Mutating a Minibinder Against a Streptomyces Heme-Binding Protein

The target is a Streptomyces heme-binding protein, possibly one domain of it: MTTVEQLGATVTETRTITLAGAQQGITAALRKAEELGARVAIVVLDAGGHVQALARMDGAPAVATSVAQNKASTALVVRTPTNEFAEAIKQDAVLVSSLASQPGMALFSGGLPLVSDGTPVGSIGVSGGMGDEDLNVAQAGAAAIV

The starting binder has 90 residues: SSIEFLMNLPGVDPEYMQNFLSQAAGLYLEFVERVEKKKEENGGEISEEDYQKEKDLLLALINALFRDKFGYPAEEELEAIIEALEERLQ

Backbone model:
Amino acid sequence: MTTVEQLGATVTETRTITLAGAQQGITAALRKAEELGARVAIVVLDAGGHVQALARMDGAPAVATSVAQNKASTALVVRTPTNEFAEAIKQDAVLVSSLASQPGMALFSGGLPLVSDGTPVGSIGVSGGMGDEDLNVAQAGAAAIV
Amino acid sequence: SSIEFLMNLPGVDPEYMQNFLSQAAGLYLEFVERVEKKKEENGGEISEEDYQKEKDLLLALINALFRDKFGYPAEEELEAIIEALEERLQ
């Protein structure tokens, strides 16, 4: 019998949002969108970046679902609201251009990480609104989850 | 016209495009402010290199905003957007 040198644990646990948590967030976000008169798509991703729940309001722009998913993916990866991340990099044209060309990246408001005990457990993305609507709707959804 | 081109893009909601243009105008005004600030810091002038650097940043930000709103990178739309903003902000 031959033993392999161990450098540490080979697996670990990852906390992630549940379906129930994602649905609760969707419900709160939809309520906020109705309050604002916004027509949006809302995507909640789990900690692994997979769609946990999704809603698209009747009348949302055709591309809203795919853009909302990009916002959620970006927020999960950078662990920062997409608008704050964009503000942090906006002085670097090369970085902005490079990231804007990446599939699955979105740089403007409407994406939020869902953080529990200092660790992202998922993300939420909202698209299709006007002005600050995407961010306001995303914030309402996030508040119902974390 | 540049506005007509943008409003005739496939599937465009005019109000949604106007919202995009309003946000893009904000980015354009920030660009103008950065250029004016560099002129103040340099005796009323800006070098071609510094101007182009600021312009490249503006174009990158507008393209990123367009992609975030419409789901695809701006190509010929970018020129139309800039022209529309320049006319609007004269």
């Amino acid at each position: 019998m031959t033993t392999v040198e161990q450098l540490g644990a080979t697996v670990t646990e990852t906390r992630t949002i549940t379906l129930a948590g994602a649905q609760q967030g969707i419900t709160a976000a939809l309520r906020k969108a109705e309050e604002l008169g916004a027509r949006v798509a809302i995507v909640v991703l789990d900690a692994g970046g997979h769609v946990q729940a999704l809603a698209r309001m009747d009348g949302a722009p055709a591309v809203a679902t795919s853009v909302a998913q990009n916002k959620a993916s970006t927020a999960l990866v950078v662990r920062t609201p997409t608008n704050e991340f964009a503000e942090a990099i906006k002085q670097d044209a090369v970085l902005v251009s490079s990231l804007a060309s990446q599939p699955g990246m979105a740089l403007f408001s409407g994406g939020l990480p869902l953080v529990s005990d200092g660790t992202p457990v998922g993300s939420i993305g909202v698209s299709g609104g006007m002005g600050d609507e995407d961010l306001n709707v995303a914030q309402a959804g996030a508040a119902a989850i974390v | 016209s540049s506005i007509e081109f943008l409003m005739n893009l496939p599937g465009v909601d005019p109000e949604y495009m106007q919202n995009f243009l309003s946000q893009a105008a904000g980015l354009y005004l920030e660009f103008v402010e950065r250029v004016e600030k560099k002129k103040e810091e340099n005796g009323g002038e800006i070098s071609e290199e510094d101007y182009q650097k600021e312009k490249d940043l503006l174009l990158a930000l507008i393209n990123a905003l367009f992609r975030d709103k419409f789901g695809y990178p701006a190509e010929e739309e970018l020129e139309a957007i800039i022209e529309a903003l320049e006319e609007r902000l004269q």

The binder's second helix faces target P61, K90 and the loop from G128 to M130. Its third helix lies along target A93, V96 and A100 and reaches the loop carrying L107 and F108. Every structure here, and every gain, loss or tie, is computed rather than measured. All mutations are in the binder, and each trial is made from and compared with the best design so far.

1. Problem: On the third helix, D56 grazes target A93, and K69 hydrogen-bonds to the backbone of target G129. What do D56Y and K69L do together? Solution: The variant ranks lower and is dropped. The model cannot place it reliably. Leucine cannot donate lysine's side-chain hydrogen bond, which may matter, but the tyrosine could also be responsible.

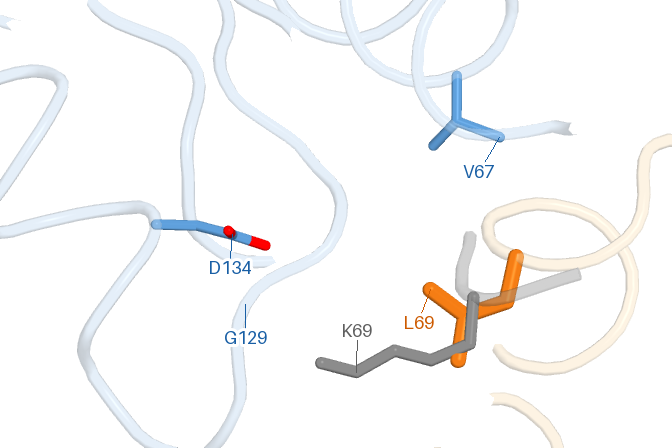
K69L near target V67, G129 and D134, with the old side chain gray, the new one orange and target residues blue. Throughout, dashed lines are the polar contacts of just the one model drawn; the discussion ignores those that don't recur across predictions.

2. Problem: Y16, on the second helix, rests against target P61 and G128, while A64, on the third, meets target F108. How does the binder fare with Y16V and A64W? Solution: It is far less likely to bind, by the model, and no dependable pose emerges. Valine may leave a gap where the ring lay, or tryptophan may overfill a space suited to a methyl group. The starting design stays.

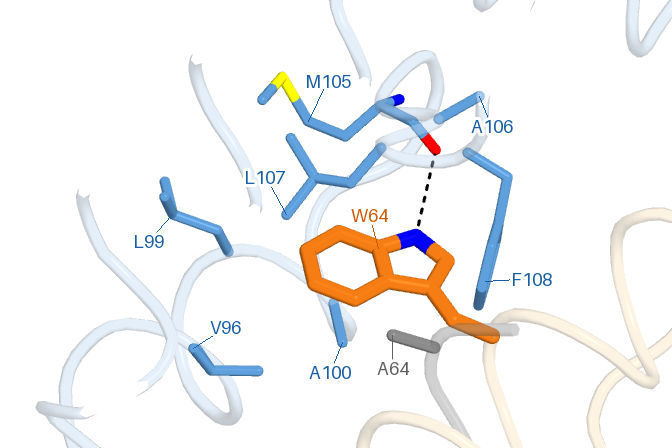
A64W with target V96, L99, A100 and M105 through F108.

3. Problem: D56 lies at the edge of target A93, and A60 sits against target V96. What follows from D56H and A60L? Solution: The ranking is about the same, and the pair is not kept. H56 finds no lasting partner, and L60 meets target S97. Binder L57 trades target K90 and Q91 for V96, among other small shifts, so gains and losses may cancel.

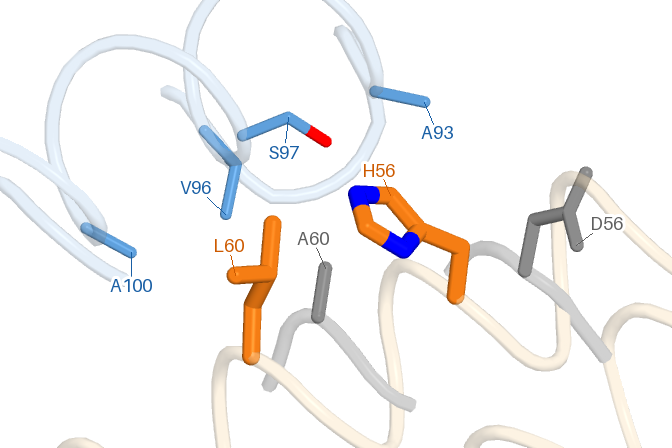
A60L and D56H with target A93, V96, S97 and A100.

4. Problem: R34, on the second helix, brushes target Q91. D68, on the third, touches target A106 and F108 and hydrogen-bonds to the backbone of L107 and F108. What is the effect of R34Q with D68E? Solution: The prediction is essentially a tie, so the starting design remains. The longer E68 preserves those backbone bonds, and Q34 has no steady contact. Binder R67 loses some hold around target A100 and Q102, without an evident net cost.

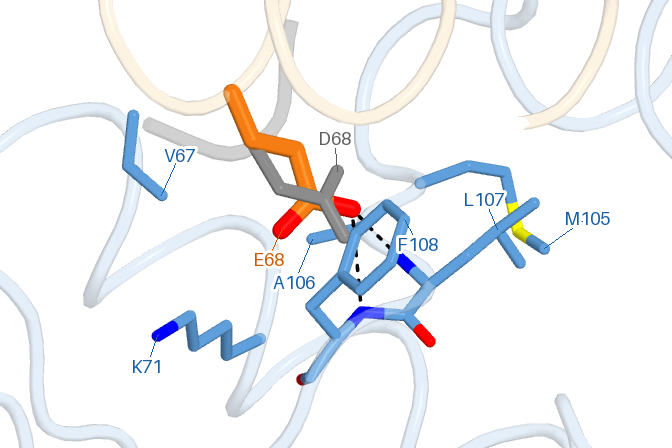
D68E with target V67, K71 and M105 through F108.

5. Problem: E15, on the second helix, lies against target M130, and D68 bonds to the backbone of the target's F108 loop. What happens when E15R accompanies D68E? Solution: This variant ranks far higher and becomes the best design so far. E68 keeps the backbone bonds, R15 only skims target M130, and binder Y16 moves from target G128 to M130. The contrast with trial 4 points toward E15R, perhaps through its charge reversal, though R34Q could have masked a benefit from D68E. The contacts do not explain so large a gain.

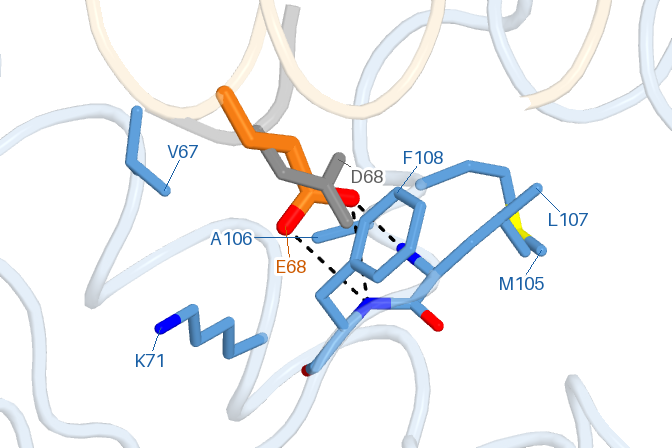
D68E, here paired with E15R, shown with target V67, K71 and M105 through F108.

6. Problem: Q23, on the second helix, makes glancing contact with target G131. What does Q23Y do? Solution: It is predicted to destabilize the complex greatly and is discarded. Y23 does reach target F108, so an added aromatic contact is no guarantee of improvement. The ring may be too bulky here, although the contacts show no clear cause.

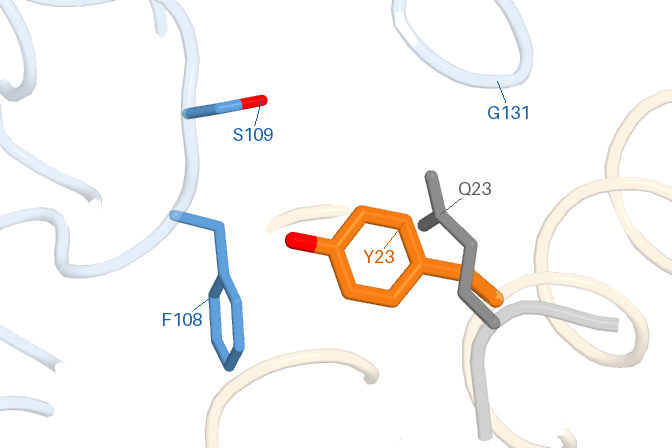
Q23Y with target F108, S109 and G131.

7. Problem: N19, also on the second helix, touches target M130 and hydrogen-bonds to the backbone of target G131. How does N19S compare? Solution: It comes out ahead in the prediction and is carried forward. S19 retains both interactions, while binder E68 gains target V67 and Y16 releases target M130. Glycine leaves its backbone exposed, and a shorter polar side chain plausibly lets the helix settle more comfortably against it.

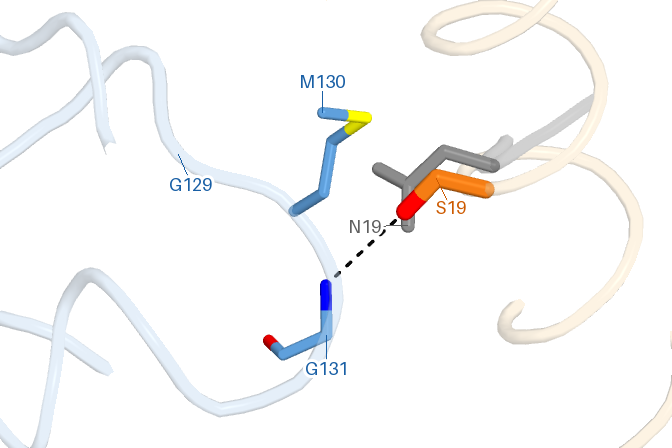
N19S with target G129, M130 and G131.

8. Problem: A60 now sits against target A93 and V96. What comes of A60F? Solution: The variant ranks far lower and is set aside. F60 spreads across target V96, S97 and A100, but binder L61 loses target K90 and V96, and L57 loses target Q91. Since leucine was tolerated in trial 3, the likely trouble is that a large, rigid ring wedges the helices apart.

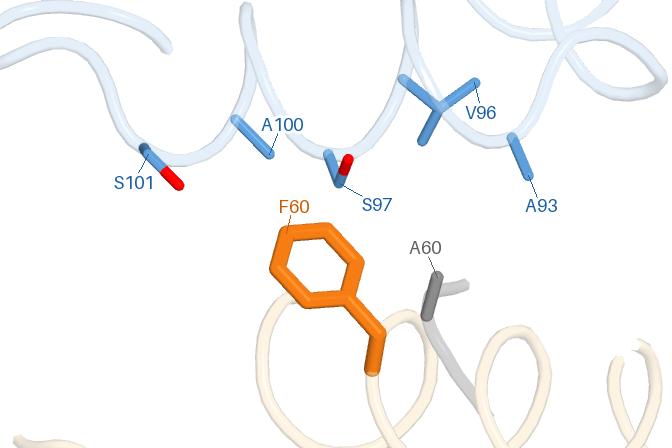
A60F with target A93, V96, S97, A100 and S101.

9. Problem: Neither R34 nor P73, in the loop after the third helix, has a steady target contact in this design. What do R34I and P73D bring? Solution: They come out far behind in the prediction and are not kept. Neither new residue engages the target, yet binder A60 slides from target A93 and V96 to S97, and L61 loses target K90. The effect seems indirect, perhaps through the binder's own shape once the proline's rigidity is gone.

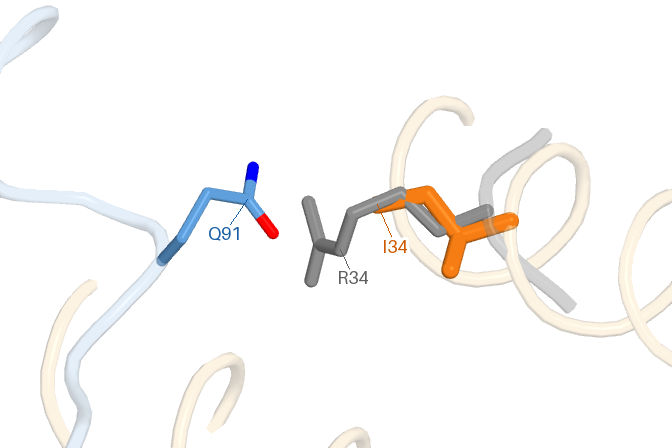
R34I with target Q91.

10. Problem: L57, on the third helix, contacts target K90, Q91 and A93, and K69 now forms a salt bridge with target D134. What is the result of L57A with K69Y? Solution: The pair is predicted to stabilize the complex, giving a new best design so far. The pose shifts. A57 sits against target A93 and V96, and Y69 lightly touches target V63, M130 and G131. Binder L27 reaches target F108, while Y16 regains target M130 and hydrogen-bonds to the G128 backbone. This closer fit seems to outweigh losing both the K69 salt bridge and the one between binder E30 and target K90, but neither mutation can be credited alone.

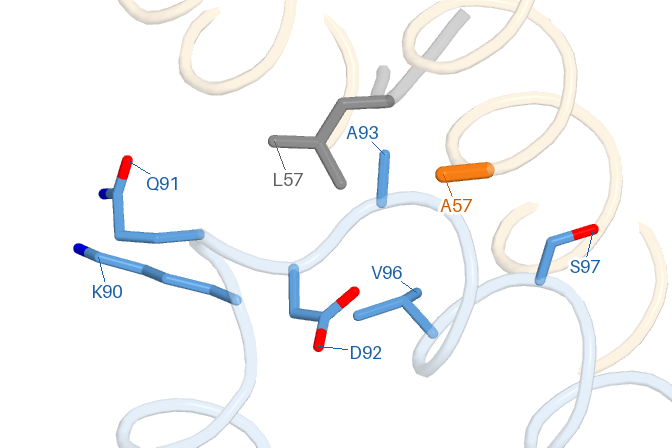
L57A with target K90, Q91, D92, A93, V96 and S97.

11. Problem: E54, on the third helix, grazes target A93, and Y69 skirts target V63, M130 and G131. Where do E54M and Y69I leave the design? Solution: It is less likely to bind, by the model, so both are dropped. M54 still grazes target A93, I69 keeps only faint contact with target V63, and binder L27 loses target F108. Either the missing negative charge or the missing ring could be the cause.

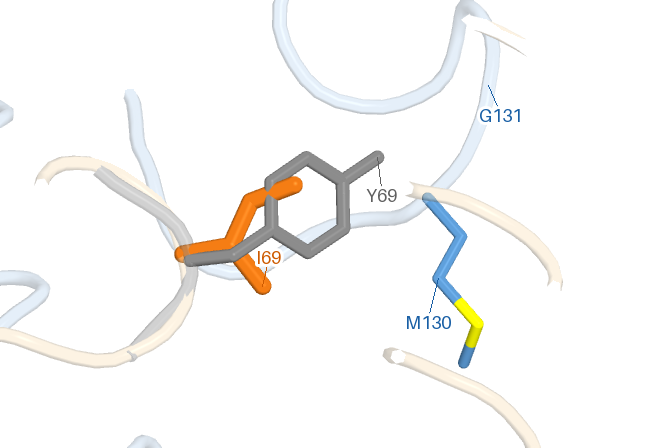
Y69I with target M130 and G131.

12. Problem: E54 has only that light contact with target A93. What does E54K do alone? Solution: It ranks far lower and is rejected. K54 touches the target just as lightly, but binder R34 ends up near the likewise positive target K90. Binder S19 loses its bond to target G131, and L27 loses target F108. The acid may help balance nearby positive charges, which would also fit trial 11.

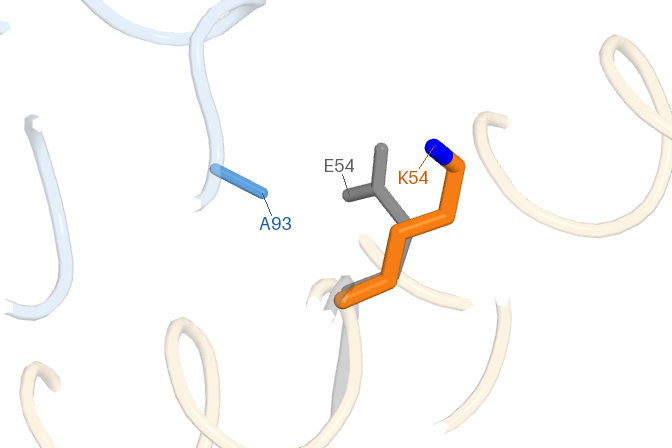
E54K with target A93.

13. Problem: L65, on the third helix, leans on target F108, and Y69 sits at the fringe of target V63, M130 and G131. How do L65A and Y69F fare? Solution: They are predicted to destabilize the complex severely and are not retained. The binder's placement becomes uncertain. Stripping hydrophobic cover from target F108 is a plausible cause, though the loss of tyrosine's hydroxyl may contribute.

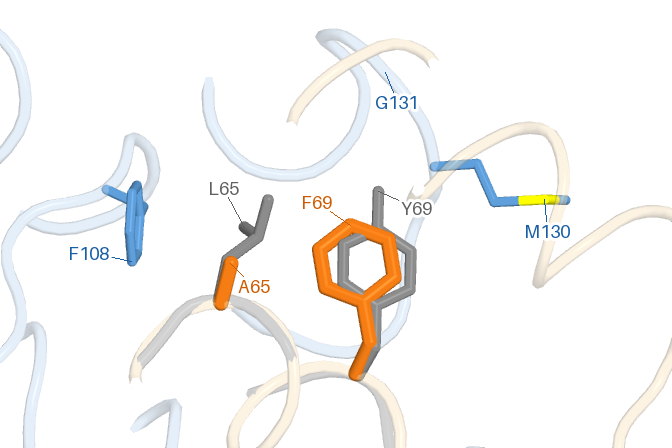
Y69F and L65A, laid onto the earlier design's pose, with target F108, M130 and G131.

14. Problem: D56 now brushes target S97, while L61 bridges target V96 and F108. What happens with D56L and L61S? Solution: The variant falls far behind in the prediction and is discarded. L56 remains peripheral, and S61 only skims target V96, A100 and F108. Binder S19, L27 and K53 also lose interactions with the target. A small polar serine probably cannot fill this hydrophobic space, although its effect is not isolated.

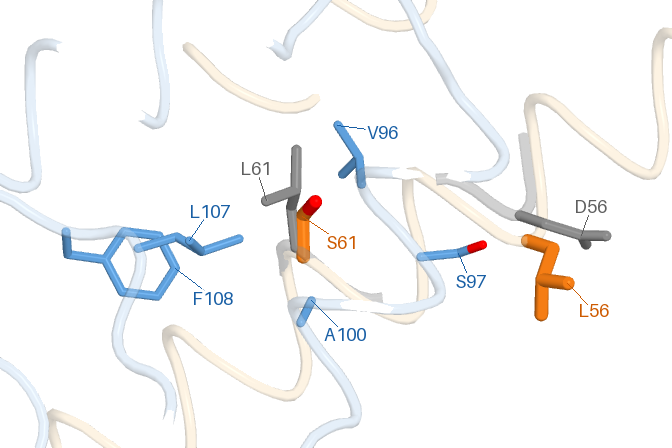
L61S and D56L with target V96, S97, A100, L107 and F108.

15. Problem: R34 now rests on target Q91. E68 touches target V67 and F108 and forms a salt bridge with target K71, but lies near the similarly charged target D134. What do R34L and E68S change? Solution: The ranking hardly moves, and the best design so far stands. L34 grazes target K90 and Q91, S68 keeps only target V67, and binder K37 gains a hydrogen bond to target Q91. Removing the acid gives up an attraction and a repulsion together, which may roughly cancel.

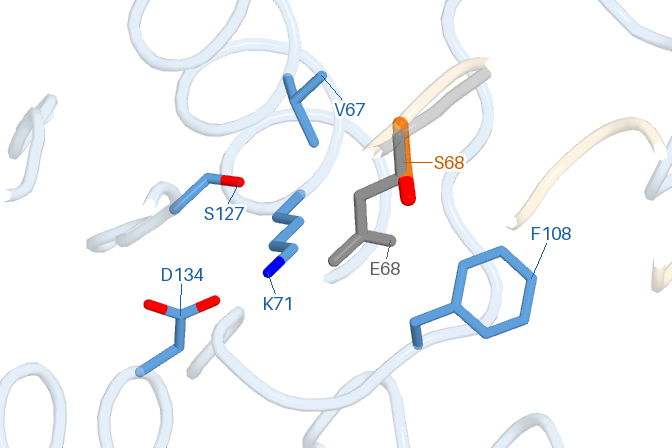
E68S with target V67, K71, F108, S127 and D134.

16. Problem: L65 and E68 both contact target F108, and E68 also pairs with target K71. What about L65V with E68F? Solution: This binder is much less likely to bind, by the model, and is dropped. It has no trustworthy pose. Valine is shorter and less suited to a helix than leucine, and phenylalanine brings a bulky ring between charged target residues, so either could be at fault.

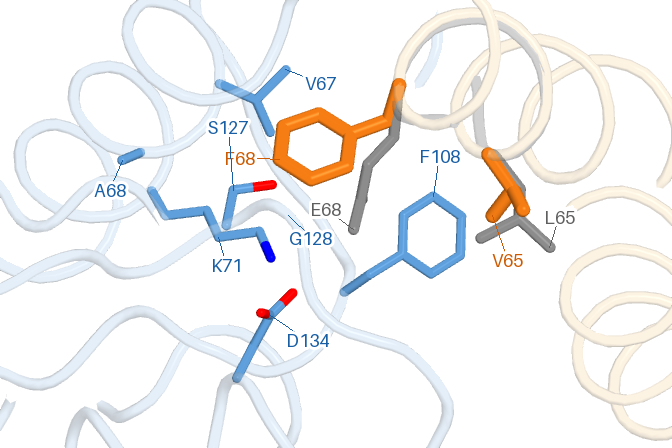
E68F and L65V, laid onto the earlier design's pose, with target V67, A68, K71, F108, S127, G128 and D134.

17. Problem: E68 lies against target V67 and F108, between the charges of target K71 and D134. What does E68Q do alone? Solution: It ranks far lower, cannot be placed with confidence, and is not kept. Losing the salt bridge is an incomplete explanation, because serine was tolerated alongside R34L. Perhaps a long side chain here needs a charge to pay for its place, while a short one stays out of the way.

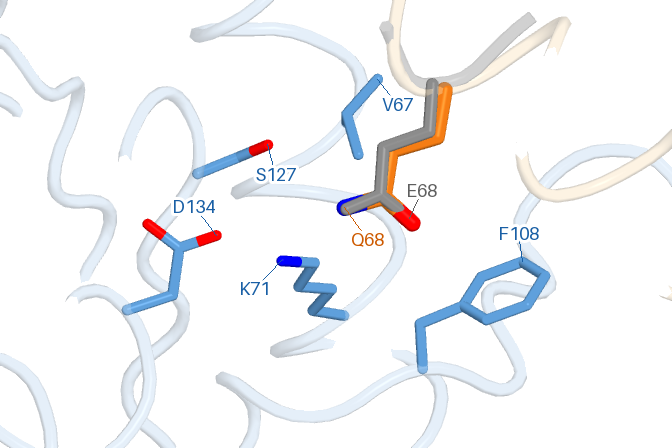
E68Q with target V67, K71, F108, S127 and D134.

The best design overall comes from trial 10 and carries E15R, N19S, L57A, D68E and K69Y. It ranks far higher than the start and has a confidently predicted interface. Its sequence is: SSIEFLMNLPGVDPRYMQSFLSQAAGLYLEFVERVEKKKEENGGEISEEDYQKEKDALLALINALFREYFGYPAEEELEAIIEALEERLQ

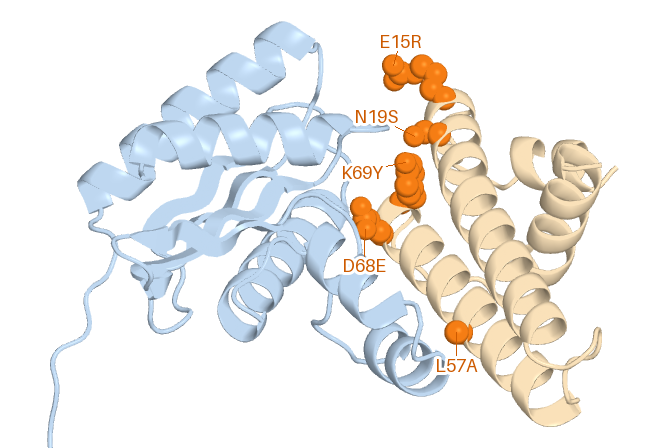
The whole final complex, with the target pale blue, the binder pale orange and side chains that differ from the start as orange spheres.

The predictions favor a hydrophobic cluster around target F108, formed by binder L27, L61, A64 and L65, with L61 also reaching target V96. Along the target helix from A93 to S97, they favor compact side chains such as binder A57 and A60. At the target's G128 to G131 loop, they favor backbone hydrogen bonds and contact with M130, supplied by binder Y16 and the small, polar S19. Binder R67 adds a bond to the backbone of target A100, and E68 pairs with target K71. Binder R15 and Y69 belong to favored pairs of mutations, though their separate contributions are unknown.

The predictions argue most directly against the binder mutations Q23Y, A60F, E54K and E68Q, each tested alone. Less certainly, because these changes came in pairs, they discourage shrinking binder Y16, L61 or L65, enlarging A64, or replacing P73.